The target was the archaeal large ribosomal subunit protein uL23.

Target sequence: MAADVIKYPFITEKATLSMEKNNTLQFMVGRQARKEQISAAVEDMYNVKVVKVTTLITSRGEKKALVTLAPENSAEEIASRLGIF

Starting minibinder: SSRLERIVGVIILLLVEHVMYQSREHAPMSPEQRRRLLELARAILRRPSVVFEFERFVESLGLPPEVLEDIKRYIAFLKRMLKRLQEELAQQ

Folding the sequences together gives this model.
Amino acid sequence: MAADVIKYPFITEKATLSMEKNNTLQFMVGRQARKEQISAAVEDMYNVKVVKVTTLITSRGEKKALVTLAPENSAEEIASRLGIF
Amino acid sequence: SSRLERIVGVIILLLVEHVMYQSREHAPMSPEQRRRLLELARAILRRPSVVFEFERFVESLGLPPEVLEDIKRYIAFLKRMLKRLQEELAQQ
Repeated sequence: MAADVIKYPFITEKATLSMEKNNTLQFMVGRQARKEQISAAVEDMYNVKVVKVTTLITSRGEKKALVTLAPENSAEEIASRLGIF
Repeated sequence: SSRLERIVGVIILLLVEHVMYQSREHAPMSPEQRRRLLELARAILRRPSVVFEFERFVESLGLPPEVLEDIKRYIAFLKRMLKRLQEELAQQ
């Protein structure tokens, strides 16, 4: 079920800069995925709070989600919890 | 830590979380496999060559071919960013 909602993280140099500056993760998601489903899936996946989800359709017909996390849930803090730093 | 180092660390985080998520959906890891995944991930920043061991480990998990191919594209991106980080540090 959650795998049908979230396909994979969208990771490019520009996207990682946006994540660092705006606390926003980007994902490719299912074409029929709703914002509420995307928010719930990300919250479950990373044990975080999501404050905003924006979706768009790319020129290739794929759905991309921009998921903004609550300020207390930085990507760096999540990486630290796993011991990557 | 430099800005590039922080970016690489986040890429490693996202990659690990993606692997764990897809494994739960398709081919659950044993506790030993999960421990090994995390051990390798934690070592990549200190020893960038570990990324090749990380890749081989992920290939062994029995994930569906399409899922594995997507993950390998992210590993390729990580390898490029690690190379850039090593080049940046060598110039200091």

All structures and binding effects here were computed, not measured.

## Step 1: R42F

With R42F, in the binder's second helix, predicted affinity sank below that of the starting design, our baseline. Arg42 had hydrogen-bonded to the backbone of the target's Leu82 and rested against Gly83. Phenylalanine's side chain cannot make that bond, a possible cause, though its placement was uncertain.

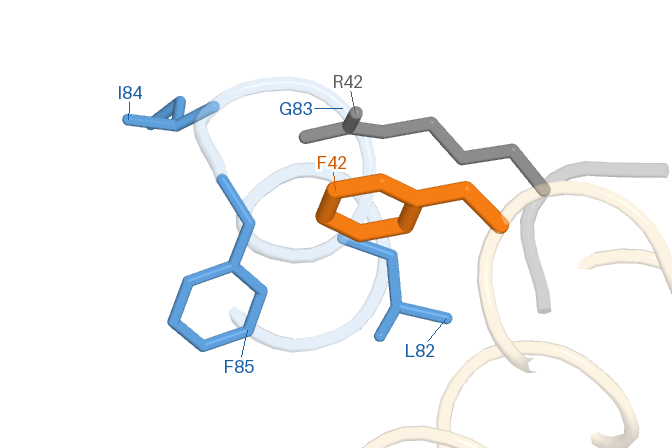
R42F near target Leu82 and Gly83, with the old side chain gray, the new one orange and target residues blue. In every panel, a dashed line is a polar contact in that particular model; a bond that most other predictions lack is treated as absent in the text.

## Step 2: E17D

The modelled interaction was essentially unaffected by E17D, in the first helix, so the baseline stayed. Glu17 had leaned on the target's Tyr46, and the shorter aspartate added a hydrogen bond to it. But the binder shifted and its Arg3 lost a salt bridge to target Glu20, perhaps cancelling the gain.

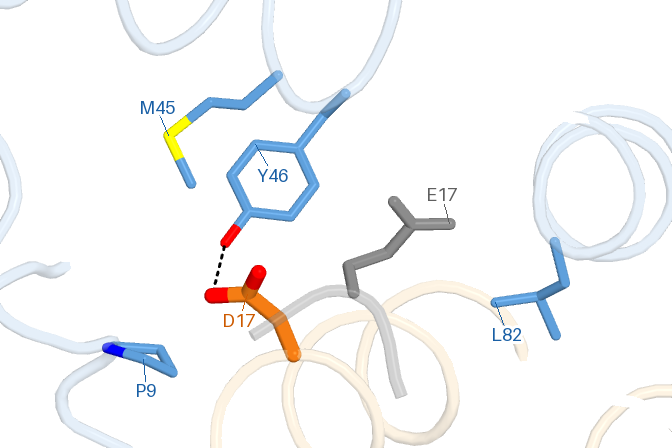
E17D beside target Pro9 and Tyr46.

## Step 3: L14I

The L14I variant was predicted to bind about equally well, and was not kept. From the first helix, Leu14 had touched the target's Ile11, Leu25 and Tyr46, while isoleucine met Pro9 and Tyr46. This hydrophobic patch apparently accepted either shape.

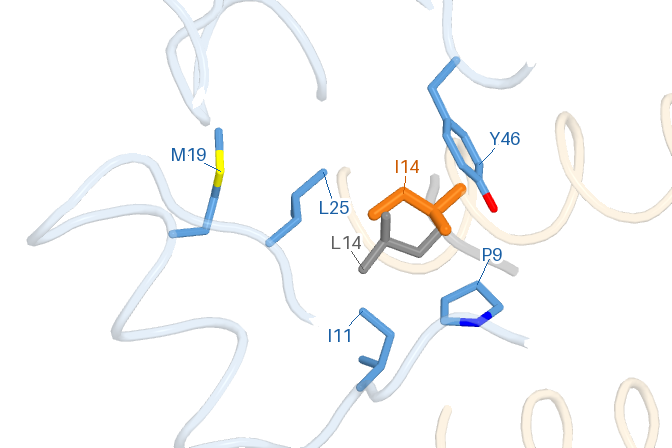
L14I among target Pro9, Ile11, Leu25 and Tyr46.

## Step 4: Y74M

Swapping in Y74M, on the fourth helix, made a far stronger predicted binder and a new baseline. Tyr74 had lain against the target's Tyr8 and Ile11 and hydrogen-bonded to the Pro9 backbone. Methionine gave up that bond and settled against Pro9 and Ile11. A slimmer, flexible side chain may have fitted this surface more easily.

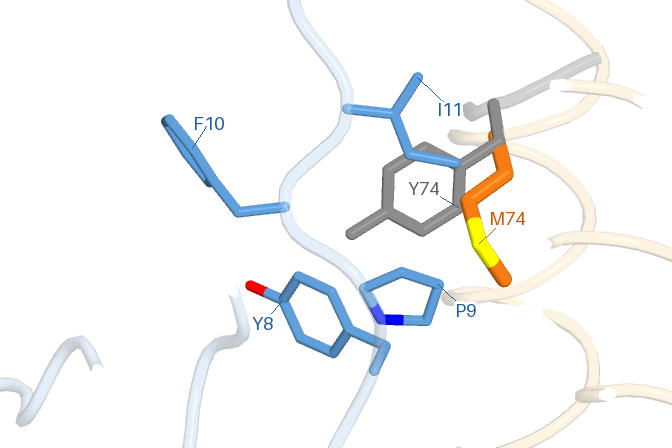
Y74M beside target Tyr8, Pro9 and Ile11.

## Step 5: L14F and E25Q

With L14F and E25Q together, computed affinity fell far below the baseline. Phe14 met the same target residues as leucine had: Pro9, Ile11, Leu25 and Tyr46. Binder position 25 only grazed the target's N-terminus, before and after. Binder Ile7 lost target Leu17, but the contacts hardly explained the drop, and neither change could be blamed alone.

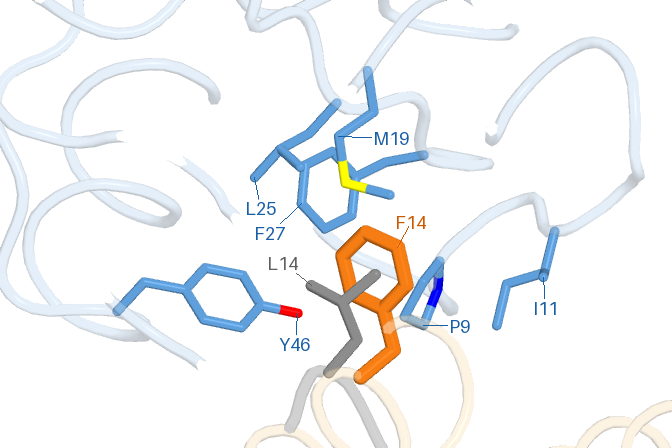
L14F among target Pro9, Ile11, Leu25 and Tyr46.

## Step 6: R42Y

The predicted interaction suffered with R42Y. In this baseline, Arg42 lay against the target's Leu82 and Phe85, and tyrosine kept only Leu82. Both aromatic replacements had now lost ground, suggesting that arginine's reach or charge suited the target's C-terminal end.

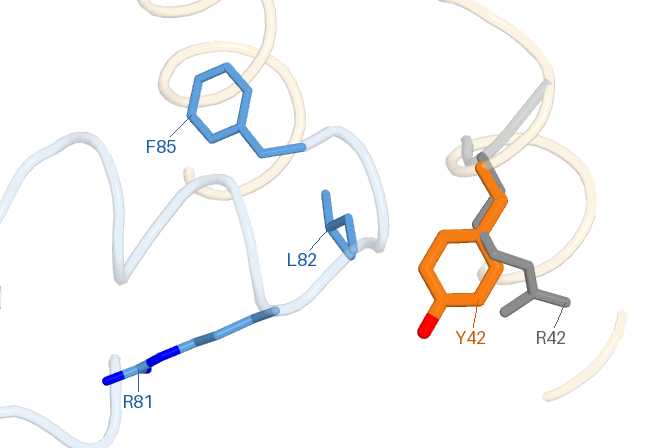
R42Y near target Leu82 and Phe85.

## Step 7: I11L and M74E

The variant carrying I11L and M74E bound far better in the prediction and became the baseline. Both positions stayed on the target's Ile11, while Leu11 let go of target Thr16 and Glu74 of target Pro9. The binder shifted, and its Arg3 gained a salt bridge to target Glu76 and a hydrogen bond to the Glu20 backbone. That new seating may explain the gain, which belonged to the pair.

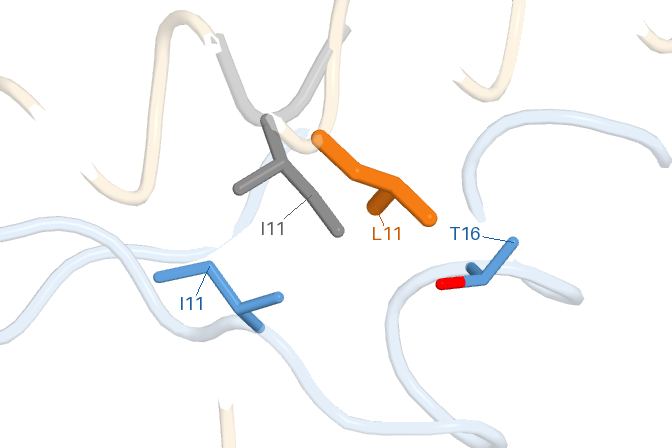
I11L beside target Ile11 and Thr16.

## Step 8: G9P and L14A

Introducing G9P and L14A left a far weaker predicted binder. Binder Pro9 only brushed the target's Ala79 and Ile84, and Ala14 still touched the target's Pro9 and Ile11. Proline tends to disrupt a helix, and alanine fills much less space than leucine, so either could have been responsible.

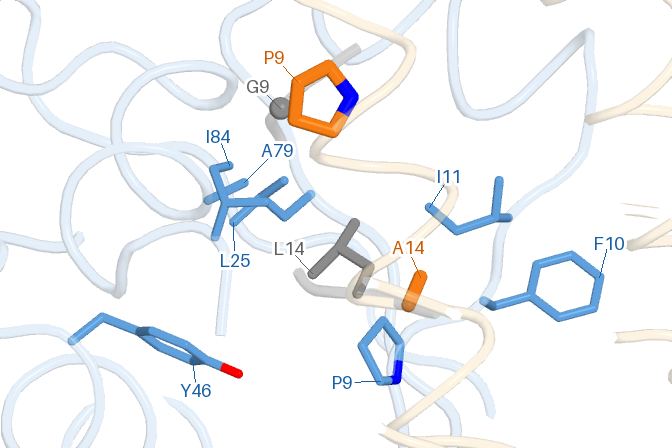
L14A and G9P with target Pro9, Ile11, Ala79 and Ile84.

## Step 9: Y21Q

The Y21Q variant's expected affinity dropped far below the baseline. Tyr21, late in the first helix, had rested on the target's Lys7 and Tyr8. Glutamine could not be placed reliably, so the loss of the ring's broad surface was only a plausible explanation.

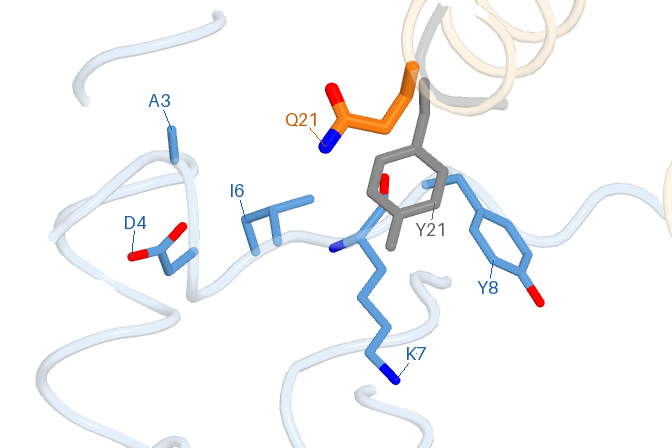
Y21Q near target Lys7 and Tyr8.

## Step 10: E17F

The modelled interaction suffered badly with E17F. Glu17 had touched the target's Pro9 and hydrogen-bonded to Tyr46, whereas phenylalanine merely lay against Tyr46. The binder moved, and its Arg3 lost hold of target Glu76. Since aspartate had been tolerated earlier, this site seemed to favor a hydrogen-bond acceptor.

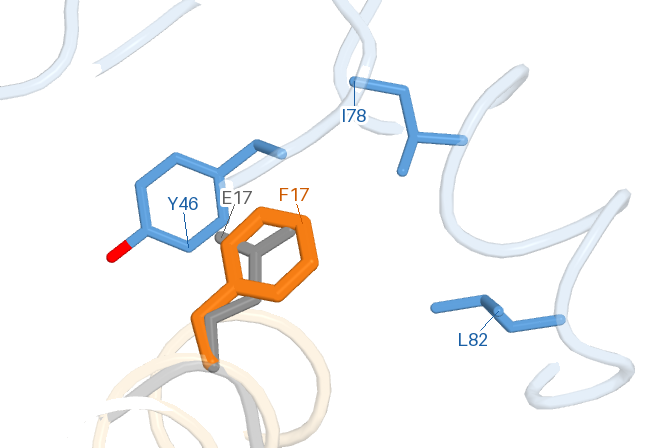
E17F near target Tyr46, Ile78 and Leu82, with the old binder laid onto the new pose.

## Step 11: L11K

The L11K variant was predicted to bind far worse. Lysine touched the target's Ile11 as leucine had, but brought a charge to a hydrophobic contact. The cost of stripping water from that charge probably outweighed new salt bridges from the binder's fourth helix to target Arg60 and Glu13.

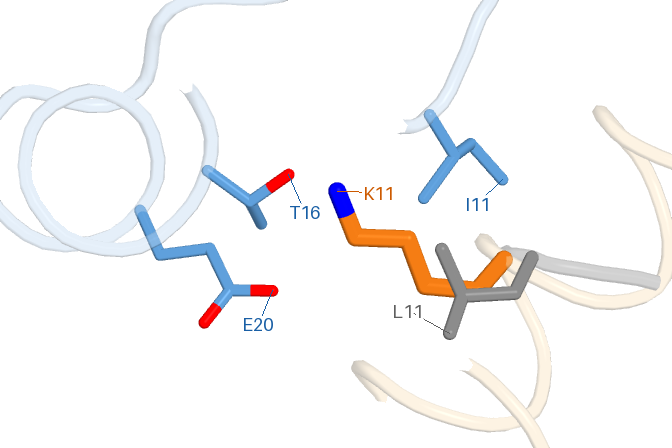
L11K with target Ile11, Thr16 and Glu20.

## Step 12: V10K and R84Q

Swapping in V10K and R84Q gave a much weaker binder in the calculation. Val10 had nestled among the target's Met19, Glu76 and Ile78, while Arg84 had no steady partner in this baseline. Neither new side chain could be located with confidence. A long, charged lysine in valine's largely nonpolar site was the likelier culprit, though it was not tested alone.

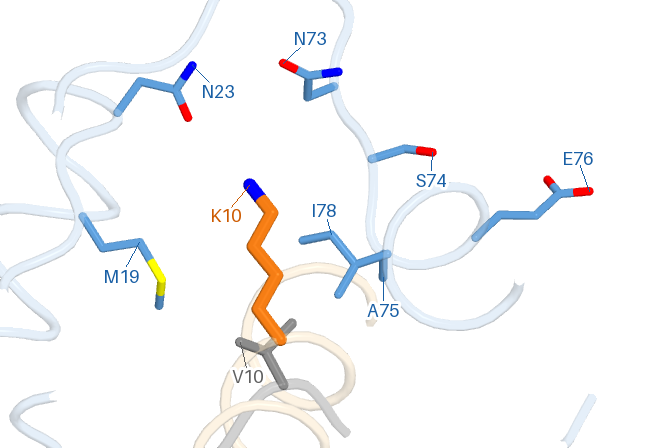
V10K among target Met19, Glu76 and Ile78.

## Step 13: Y21E

With Y21E, predicted affinity sank far below the baseline. Glutamate kept contact with the target's Lys7, without forming a salt bridge, and lost Tyr8. Both polar replacements had now fared poorly, which strengthened the case for a ring against this strand.

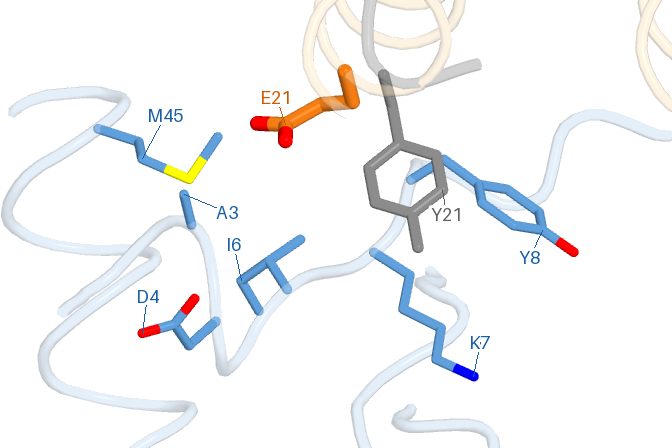
Y21E near target Lys7 and Tyr8.

## Step 14: L14F

The computed interaction benefited from L14F alone, and this became the baseline. By now Leu14 reached only the target's Pro9 and Ile11. Phenylalanine kept both and extended to Leu25, Tyr46 and Ile78, apparently filling the hydrophobic patch more fully.

Remember that the same change was part of a large loss in step 5. There it came with E25Q, and before the shift of step 7. Either difference could have mattered, so a change is worth judging in its context.

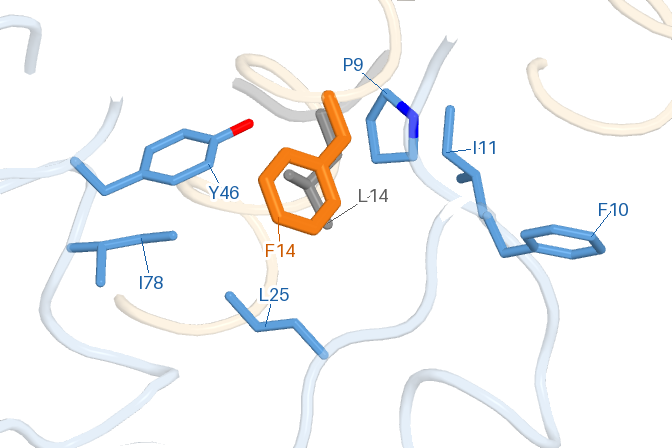
L14F among target Pro9, Ile11, Leu25, Tyr46 and Ile78.

## Step 15: R6F and E74S

The variant with R6F and E74S was expected to bind worse. Phe6, early in the first helix, kept arginine's contact with target Glu76 and added Ala75, while Ser74 stayed on target Ile11. Removing a positive charge beside an acidic surface may have hurt, but the contacts did not settle the cause.

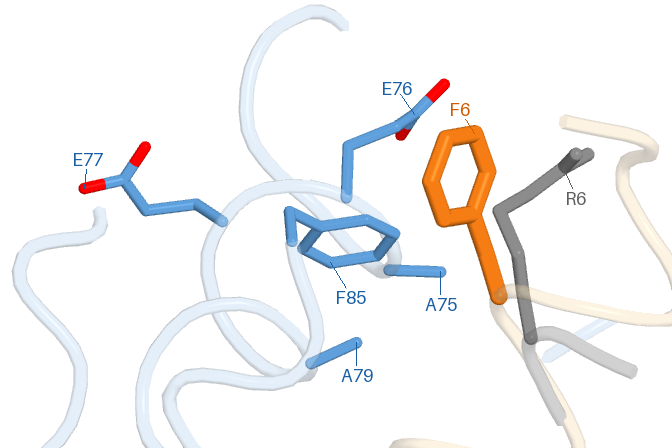
R6F beside target Ala75, Glu76 and Glu77.

## Step 16: F14M and R34L

Introducing F14M and R34L left a weaker predicted binder. Methionine held the target's Pro9, Ile11 and Leu25 but lost Tyr46 and Ile78. Position 34, in the binder's second helix, had no lasting target contact either way. Poorer filling of the patch seemed likely, though an effect of R34L could not be excluded.

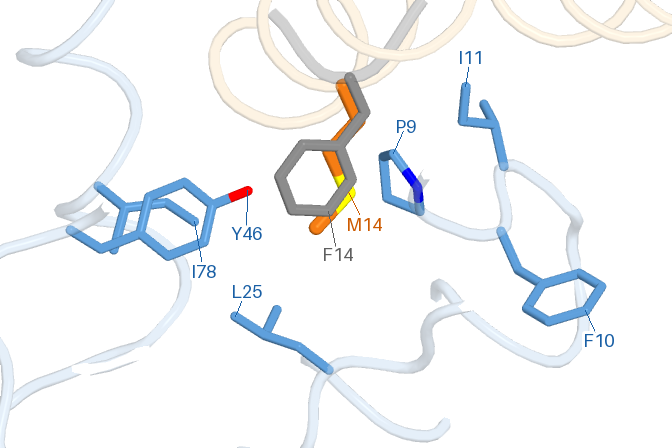
F14M among target Pro9, Ile11, Leu25, Tyr46 and Ile78.

## Step 17: F77K and R84H

With F77K and R84H, both in the fourth helix, modelled affinity fell below the baseline. Phe77 had covered the target's Ile11, Thr12, Glu13 and Thr16, and Arg84 had paired with Glu13. Histidine lost that salt bridge, while Lys77 formed its own to Glu13 but gave up Thr12. The new pairing apparently could not replace what the ring and the arginine had provided together.

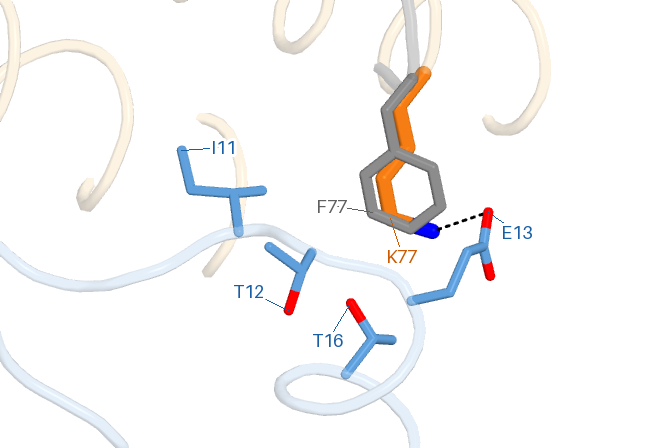
F77K against target Ile11, Thr12, Glu13 and Thr16.

## Step 18: L13V and H18F

The predicted interaction suffered with L13V and H18F, both in the first helix. Val13 kept the target's Ala79 and Ile84 and added Arg81, while Phe18 kept target Tyr8 and added Ile11. However, the binder shifted, and target Glu76 lost its salt bridge with binder Arg3 and its contact with binder Val10. The local gains may have come at the price of a poorer overall fit.

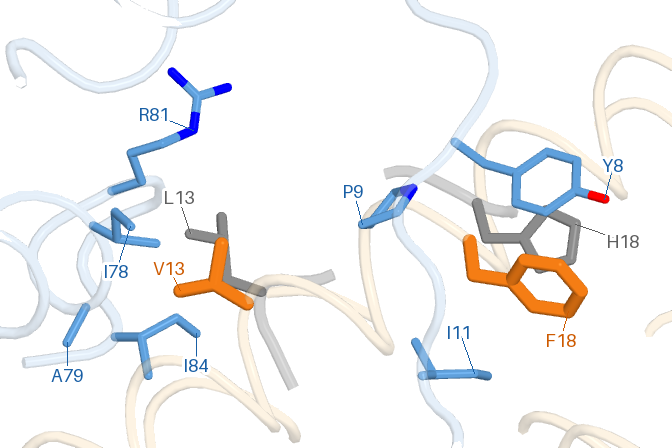
L13V and H18F with target Tyr8, Ile11, Ala79, Arg81 and Ile84.

## What the predictions favored

The best design came from step 14. It carried I11L, L14F and Y74E, the last by way of methionine, and was predicted to bind far better than the start, with a confidently modelled interface.

Final sequence: SSRLERIVGVLILFLVEHVMYQSREHAPMSPEQRRRLLELARAILRRPSVVFEFERFVESLGLPPEVLEDIKREIAFLKRMLKRLQEELAQQ

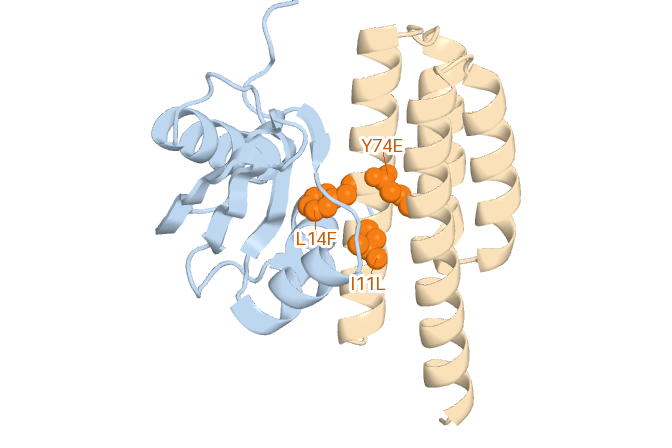
The final complex, with the target pale blue, the binder pale orange and side chains that differ from the start as orange spheres.

So what did this target want? The predictions favored a hydrophobic face on the binder's first helix. At its center, Phe14 spanned the target's Pro9, Ile11, Leu25, Tyr46 and Ile78, though its advantage appeared only with Leu11 and Glu74 present. Nonpolar side chains at binder positions 10, 11 and 13 surrounded it.

Around that center, they favored aromatic rings at binder positions 21 and 77, facing the target's Lys7 and Tyr8 and its stretch from Ile11 to Thr16, respectively. Binder position 17 did best with an acidic side chain able to hydrogen-bond to target Tyr46. The best design also kept Arg3 and Arg6 by target Glu76, Arg84 paired with target Glu13, and Arg42.

The predictions disfavored lysine at binder position 11, glutamine or glutamate at 21, and rings at 17 or 42. Paired changes argued less firmly against proline in the first helix, lysine at 10 or 77, and a smaller side chain at 14. Above all, extra contacts at one position did not guarantee stronger predicted binding, because the whole binder could shift in response.